Student: How does a binder grip a site where greasy side chains and exposed backbone lie among so many charges? The target is an archaeal 6-pyruvoyl tetrahydropterin synthase family protein, from Thermoplasmatota.

Target sequence: MNSIRLELDGWEKSITFSACHILPGHEKCGRMHGHNYAIHLRIEGEPKGKGVVYDFVPIKTKLKEIAERFDHGVLIPAGSENVNIKEDEVLFEIEEDRYIFPKTDSIIMDLERTTAEYLAKYILEKIIEEMRFPDNIKAVEIGVDESRGQGAWARRELDE

Starting nanobody: QVQLVESGGGLVQAGGSLRLSCAASGRSISKYIMGWFRQAPGKEREFVAAIFQVKGKTYYADSVKGRFTISRDNAKNTVYLQMNSLKPEDTAVYYCAAADTVIKWPIRSEDYGYWGQGTQVTVSS

Tutor: It has to cover nonpolar surface without stranding polar groups. All structures and outcomes here come from calculation, with no measurement behind them. Numbering is sequential along each chain. Each candidate is compared with the parent sequence, the best so far, which stays unless I say otherwise.

Student: Rate Q53W/K57L: helps, hurts, or neutral?

Tutor: Neutral, as predicted. Binder position 53 still hydrogen-bonds to target Asp110 through its backbone. Leu57 trades the lysine's bonds to the target backbone at Ala78, Ser80 and Val83 for contact with Ala78, suggesting those bonds are dispensable.

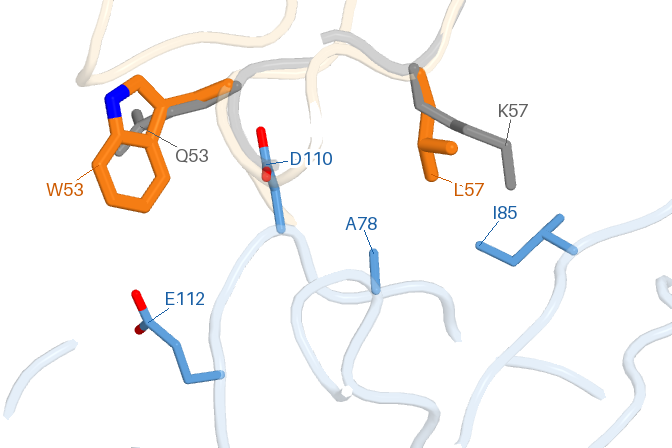
Q53W/K57L near target Ala78 and Asp110, with the old binder laid onto the new pose, old side chains gray, new ones orange and target residues blue. Here and below, any dashes link polar atoms that lie close in one sampled model; the text follows the consensus of the predictions, so the two can differ.

Student: Does R27V/Q53H/D100W make this a better binder?

Tutor: No, it's predicted to be about the same. The binder loses salt bridges from Arg27 to target Glu129 and from Asp100 to target Arg69 and Lys126. Trp100 lies against target Ile66 and Lys126, perhaps compensating with buried surface.

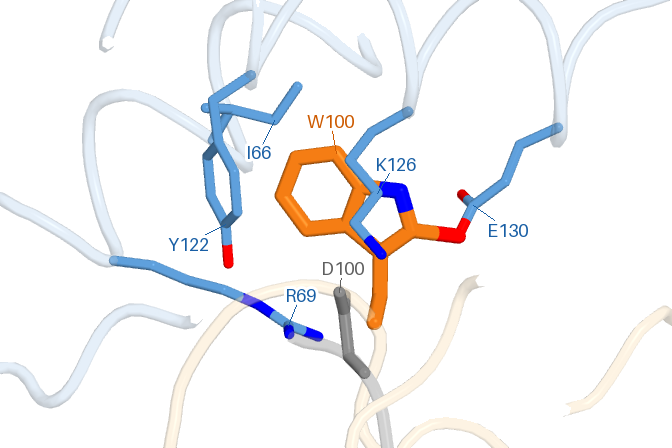
D100W among target Ile66, Arg69 and Lys126.

Student: Can you tell me whether K31S/F52R/K57H improves or worsens binding?

Tutor: Worsens it greatly in the prediction, which finds no reliable placement. In the parent, Lys31 pairs with target Glu129, and Phe52 covers target Ala78, Ile108 and Asp110. Arginine may suit that partly greasy patch poorly, but the substitutions aren't separated.

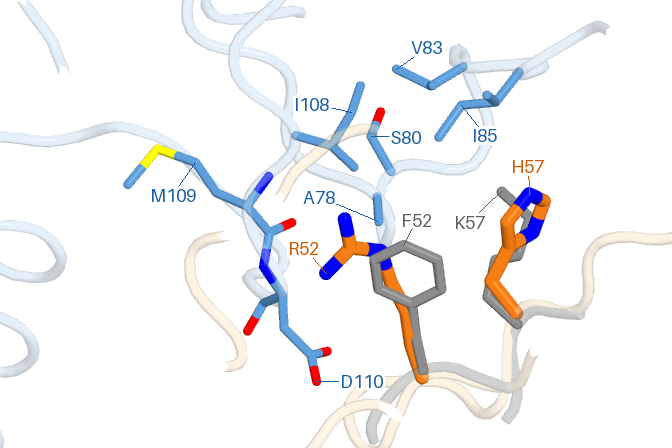
F52R/K57H laid onto the earlier pose, near target Ala78, Val83 and Ile108.

Student: How would you rate I33L/F52L/W105Q?

Tutor: It's predicted to hurt. Binder Trp105 spans target Ile85, Glu87 through Val90, Lys103, Ser106 and Ile108; glutamine retains only Lys103. Leu52 loses target Ile108, and Leu33 scarcely reaches Asp110. Lost aromatic surface is a plausible cause.

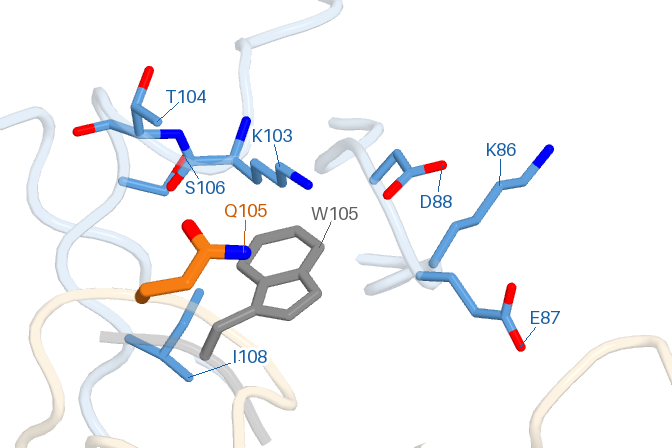
W105Q beside target Glu87, Lys103 and Ile108.

Student: Does V54I/V102T/P106R make a better binder?

Tutor: No, a far worse one by prediction, with no dependable pose. The parent's Val54 fits against target Ala78, Gly79 and Asp110 through Glu112, Val102 against Phe70, Met109 and Tyr122, and Pro106 against Ile85. Added bulk or polarity could disturb any of these fits.

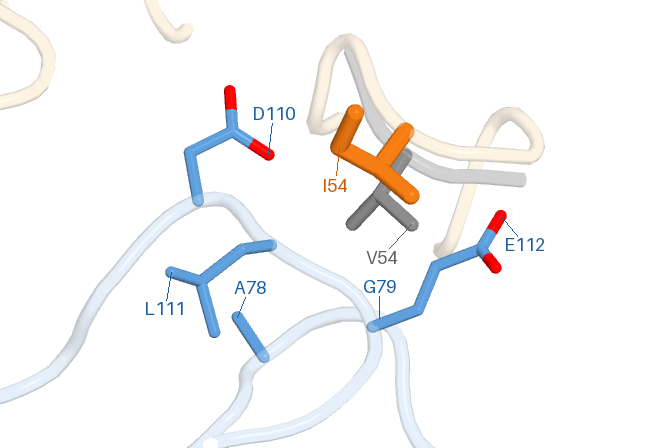
V54I near target Ala78, Gly79 and Leu111.

Student: Does K104R/R108S improve or worsen binding?

Tutor: Improves it, in the model, and this becomes the parent sequence. Arg104 touches target Ile107 as lysine does, and neither residue at binder position 108 makes lasting contact. The contacts don't explain the gain.

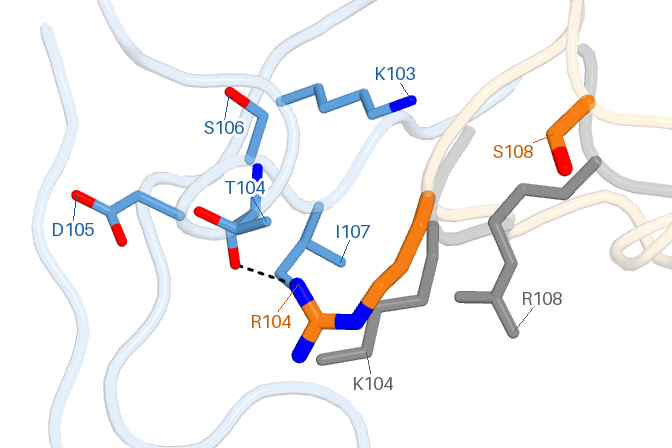
K104R/R108S with target Lys103 through Ile107.

Student: Rate Q53E/D111N for me.

Tutor: It hurts predicted binding. Glu53 keeps the backbone bond to target Asp110, but brings like charge near it, which may be costly. Binder position 111 stays off the target, while Val102 loses target Met109.

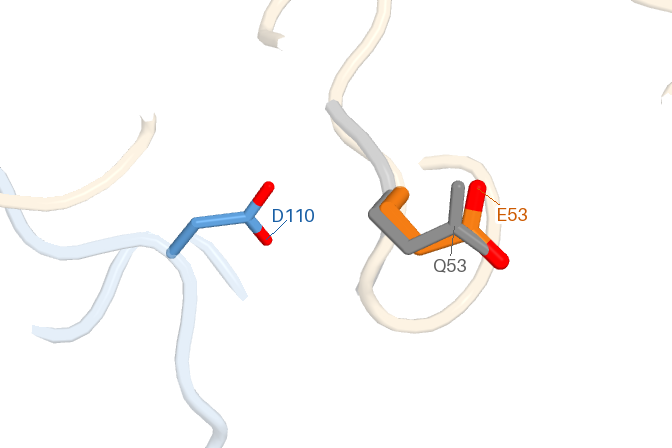
Q53E beside target Asp110.

Student: Is S28T/K57I/I107F a better binder?

Tutor: Yes, a far better one by prediction, and it becomes the parent sequence. Phe107 rests on target Ile85, whereas isoleucine meets Glu87, so a greasy side chain finds a greasy partner. Ile57 only grazes the target, and Thr28 stays clear. Binder Lys55 and Tyr59 gain bonds to the backbone of target Gly79 and Ile85, respectively, and Lys31 pairs with Glu125. No single substitution can take the credit.

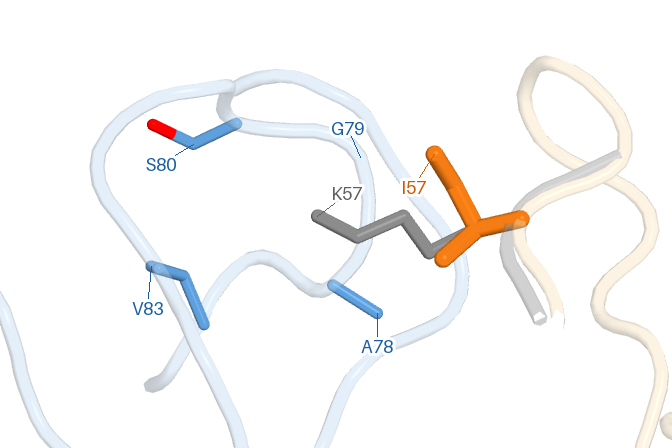
K57I near target Ala78, Gly79, Ser80 and Val83.

Student: Can you tell me whether Q53R/I57V/I103W improves binding or worsens it?

Tutor: Worsens it sharply, with no trustworthy complex predicted. Binder Ile103 lies against target Ile108, their backbones hydrogen-bonded. Tryptophan might crowd that pairing, though the other substitutions could contribute.

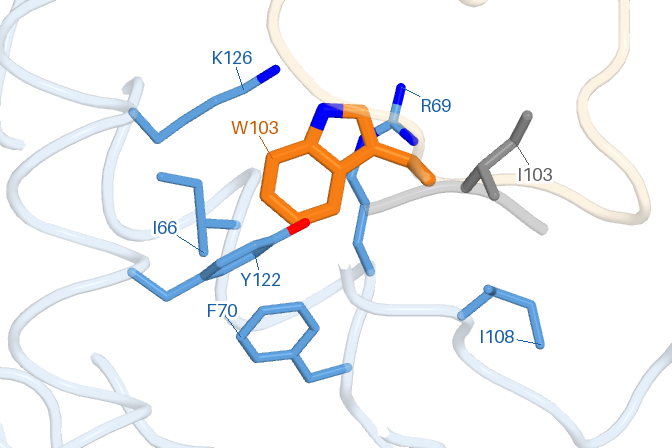
I103W near target Arg69, Phe70 and Ile108.

Student: What's your rating for I33Y/Y59I/R104T?

Tutor: It hurts badly in the model. Tyr33 loses the isoleucine's contact with target Asp110, and Ile59 touches target Ile85 without bonding to its backbone. Binder position 104 is marginal either way. Binder Asp100 also releases target Arg69 and Tyr122, suggesting a wider shift.

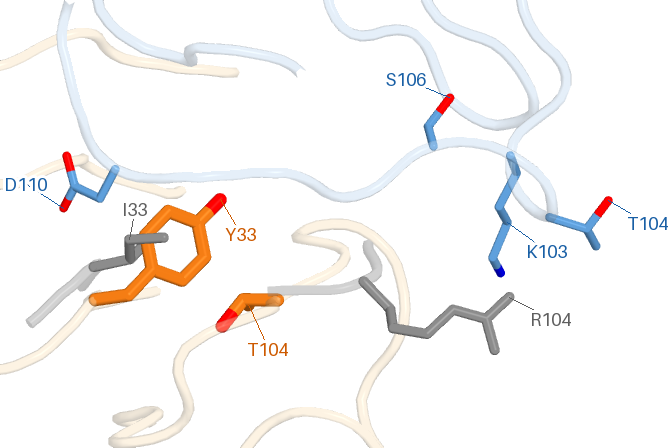
I33Y/R104T with target Lys103, Ser106 and Asp110.

Student: Does K31R/Y59R make it a better binder?

Tutor: No, the prediction is far worse. Arg31 keeps target Glu129 but loses Glu125. Arg59 still bonds to target Ile85's backbone, yet neither it nor binder Pro106 nestles against that residue. The hydrogen bond alone seems insufficient.

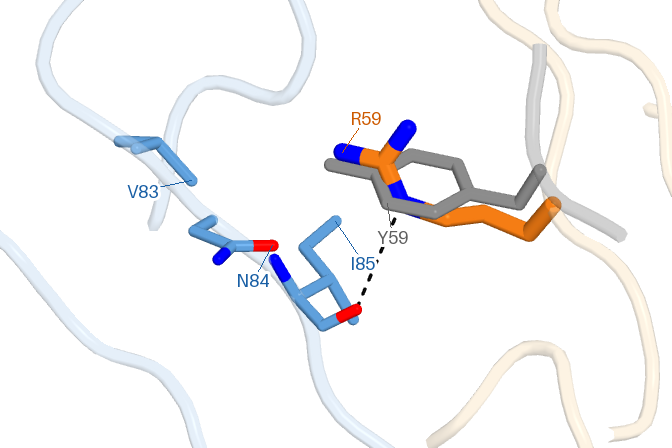
Y59R beside target Val83, Asn84 and Ile85.

Student: Is binding improved or worsened by K55R/Y59N/V102S?

Tutor: Greatly worsened, the model says. Arg55 gains a salt bridge to target Glu81, and Ser102 bonds to Arg69 and Tyr122. But Ser102 gives up target Phe70 and Met109, while binder Asn59, Trp105 and Pro106 no longer cover Ile85. The polar gains apparently can't repay the nonpolar losses.

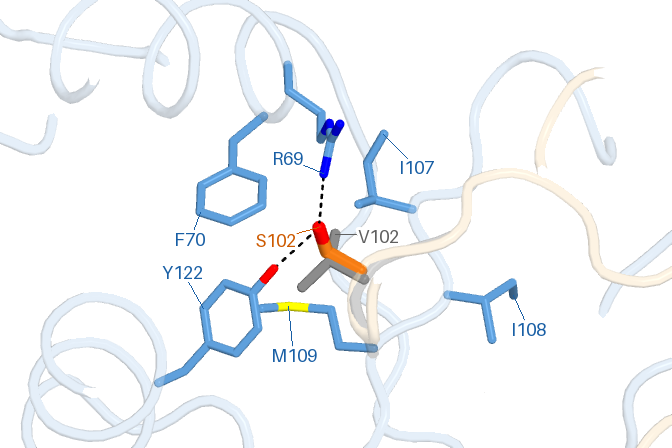
V102S among target Arg69, Phe70, Met109 and Tyr122.

Student: Rate Q53E/I57T/F107Y: helps, hurts, or neutral?

Tutor: Hurts, by prediction. Tyr107 gains a bond to target Ile85's backbone as binder Tyr59 loses its own, so they may compete. Thr57 remains peripheral, and Glu53 again puts an acid near target Asp110.

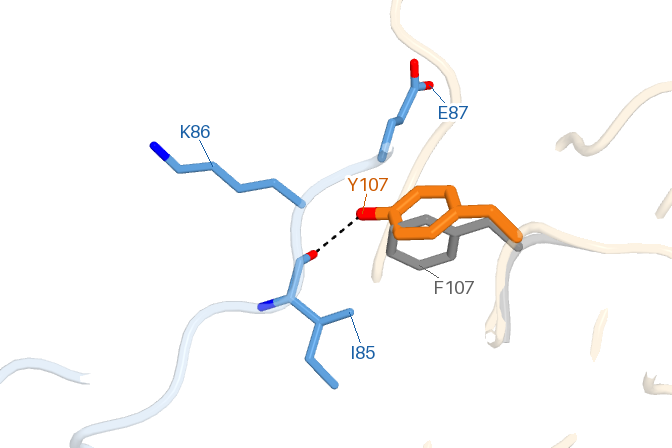
F107Y beside target Ile85, Lys86 and Glu87.

Student: Does Y59L/D100E/F107M give a better binder?

Tutor: No, a much worse one is expected. Glu100 keeps target Lys126 but loses Arg69 and Tyr122, and approaches the like-charged Glu130. Leu59 and Met107 both touch target Ile85, but the tyrosine's backbone bond is gone, as is binder Pro106's contact there. Conserving charge or greasiness may not conserve fit.

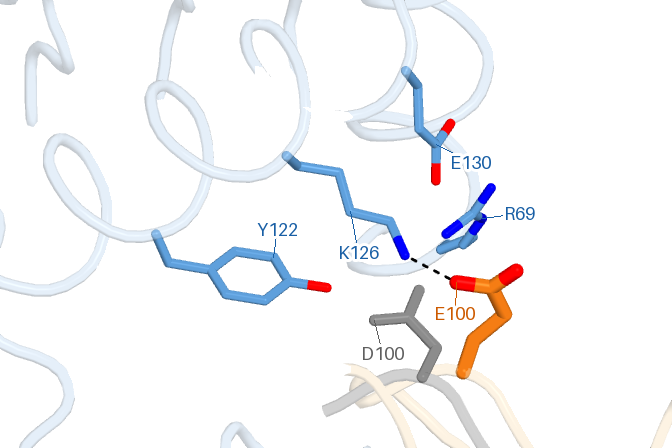
D100E among target Arg69, Tyr122, Lys126 and Glu130.

Student: Can you tell me which way Y59F/D100I/F107G moves binding?

Tutor: It worsens predicted binding. Phe59 still covers target Ile85 but lacks a hydroxyl to bond with, and Gly107 loses contact. Ile100 touches target Arg69 but cannot form salt bridges, and binder Thr101 loses its backbone pairing with Asp110. Any of these could contribute.

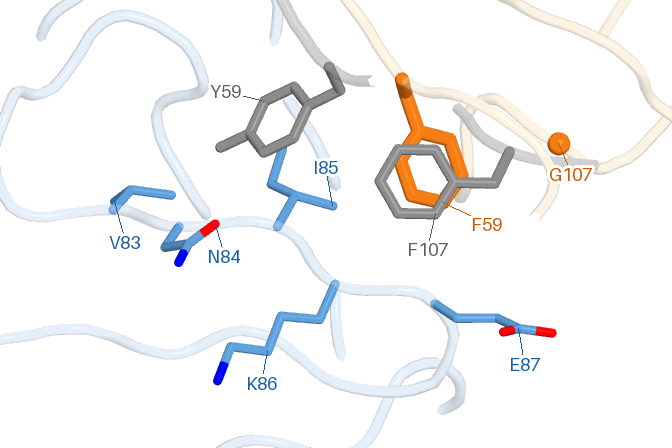
Y59F/F107G near target Ile85, Lys86 and Glu87.

Student: And your rating of I33L/Y59S/V102Q?

Tutor: It hurts severely, with no credible pose predicted. Serine removes the ring that covers target Ile85, and glutamine brings an amide to the greasy patch at target Phe70 and Met109. Both are plausible causes, though Leu33 may also matter.

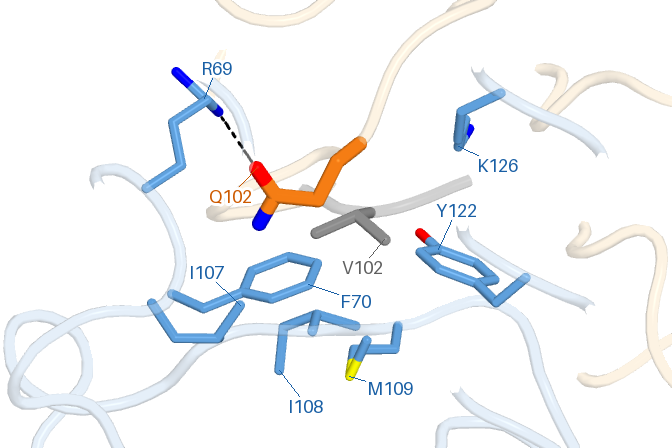
V102Q among target Phe70, Met109 and Tyr122.

Student: Which design is best overall?

Tutor: The one carrying S28T/K57I/K104R/I107F/R108S, predicted to bind far better than the start.

Final sequence: QVQLVESGGGLVQAGGSLRLSCAASGRTISKYIMGWFRQAPGKEREFVAAIFQVKGITYYADSVKGRFTISRDNAKNTVYLQMNSLKPEDTAVYYCAAADTVIRWPFSSEDYGYWGQGTQVTVSS

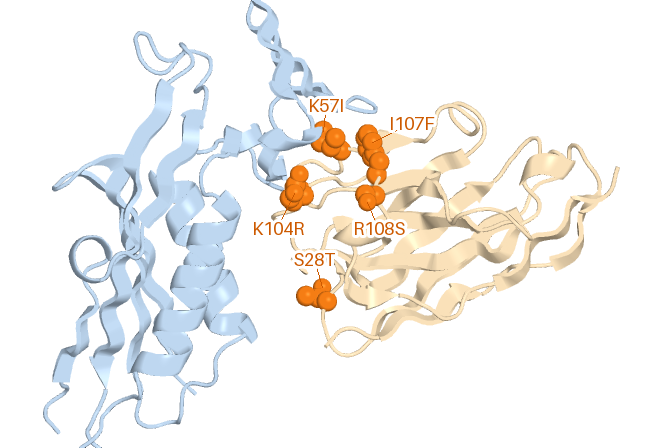
The final complex, target pale blue and binder pale orange, with side chains that differ from the start as orange spheres.

Student: So what does this target want from a binder?

Tutor: The predictions favor nonpolar cover anchored by backbone hydrogen bonds. Binder Tyr59, Trp105, Pro106 and Phe107 surround target Ile85, with Tyr59 supplying both a ring and a hydrogen bond. Compact, greasy Val102 meets target Phe70, Met109 and Tyr122, while Phe52 and Val54 cover the surface around Asp110. Binder Thr101 and Ile103 pair backbones with target Asp110 and Ile108.

Among the charges, binder Lys31 suits target Glu125 and Glu129, and Asp100 suits Arg69 and Lys126, although one candidate with tryptophan at 100 holds level.

The predictions argue against replacing binder Tyr59, polar residues at 102, an acid at 53, and shrinking the aromatics at 52 and 105. Since substitutions always come in groups, these warnings remain inferences.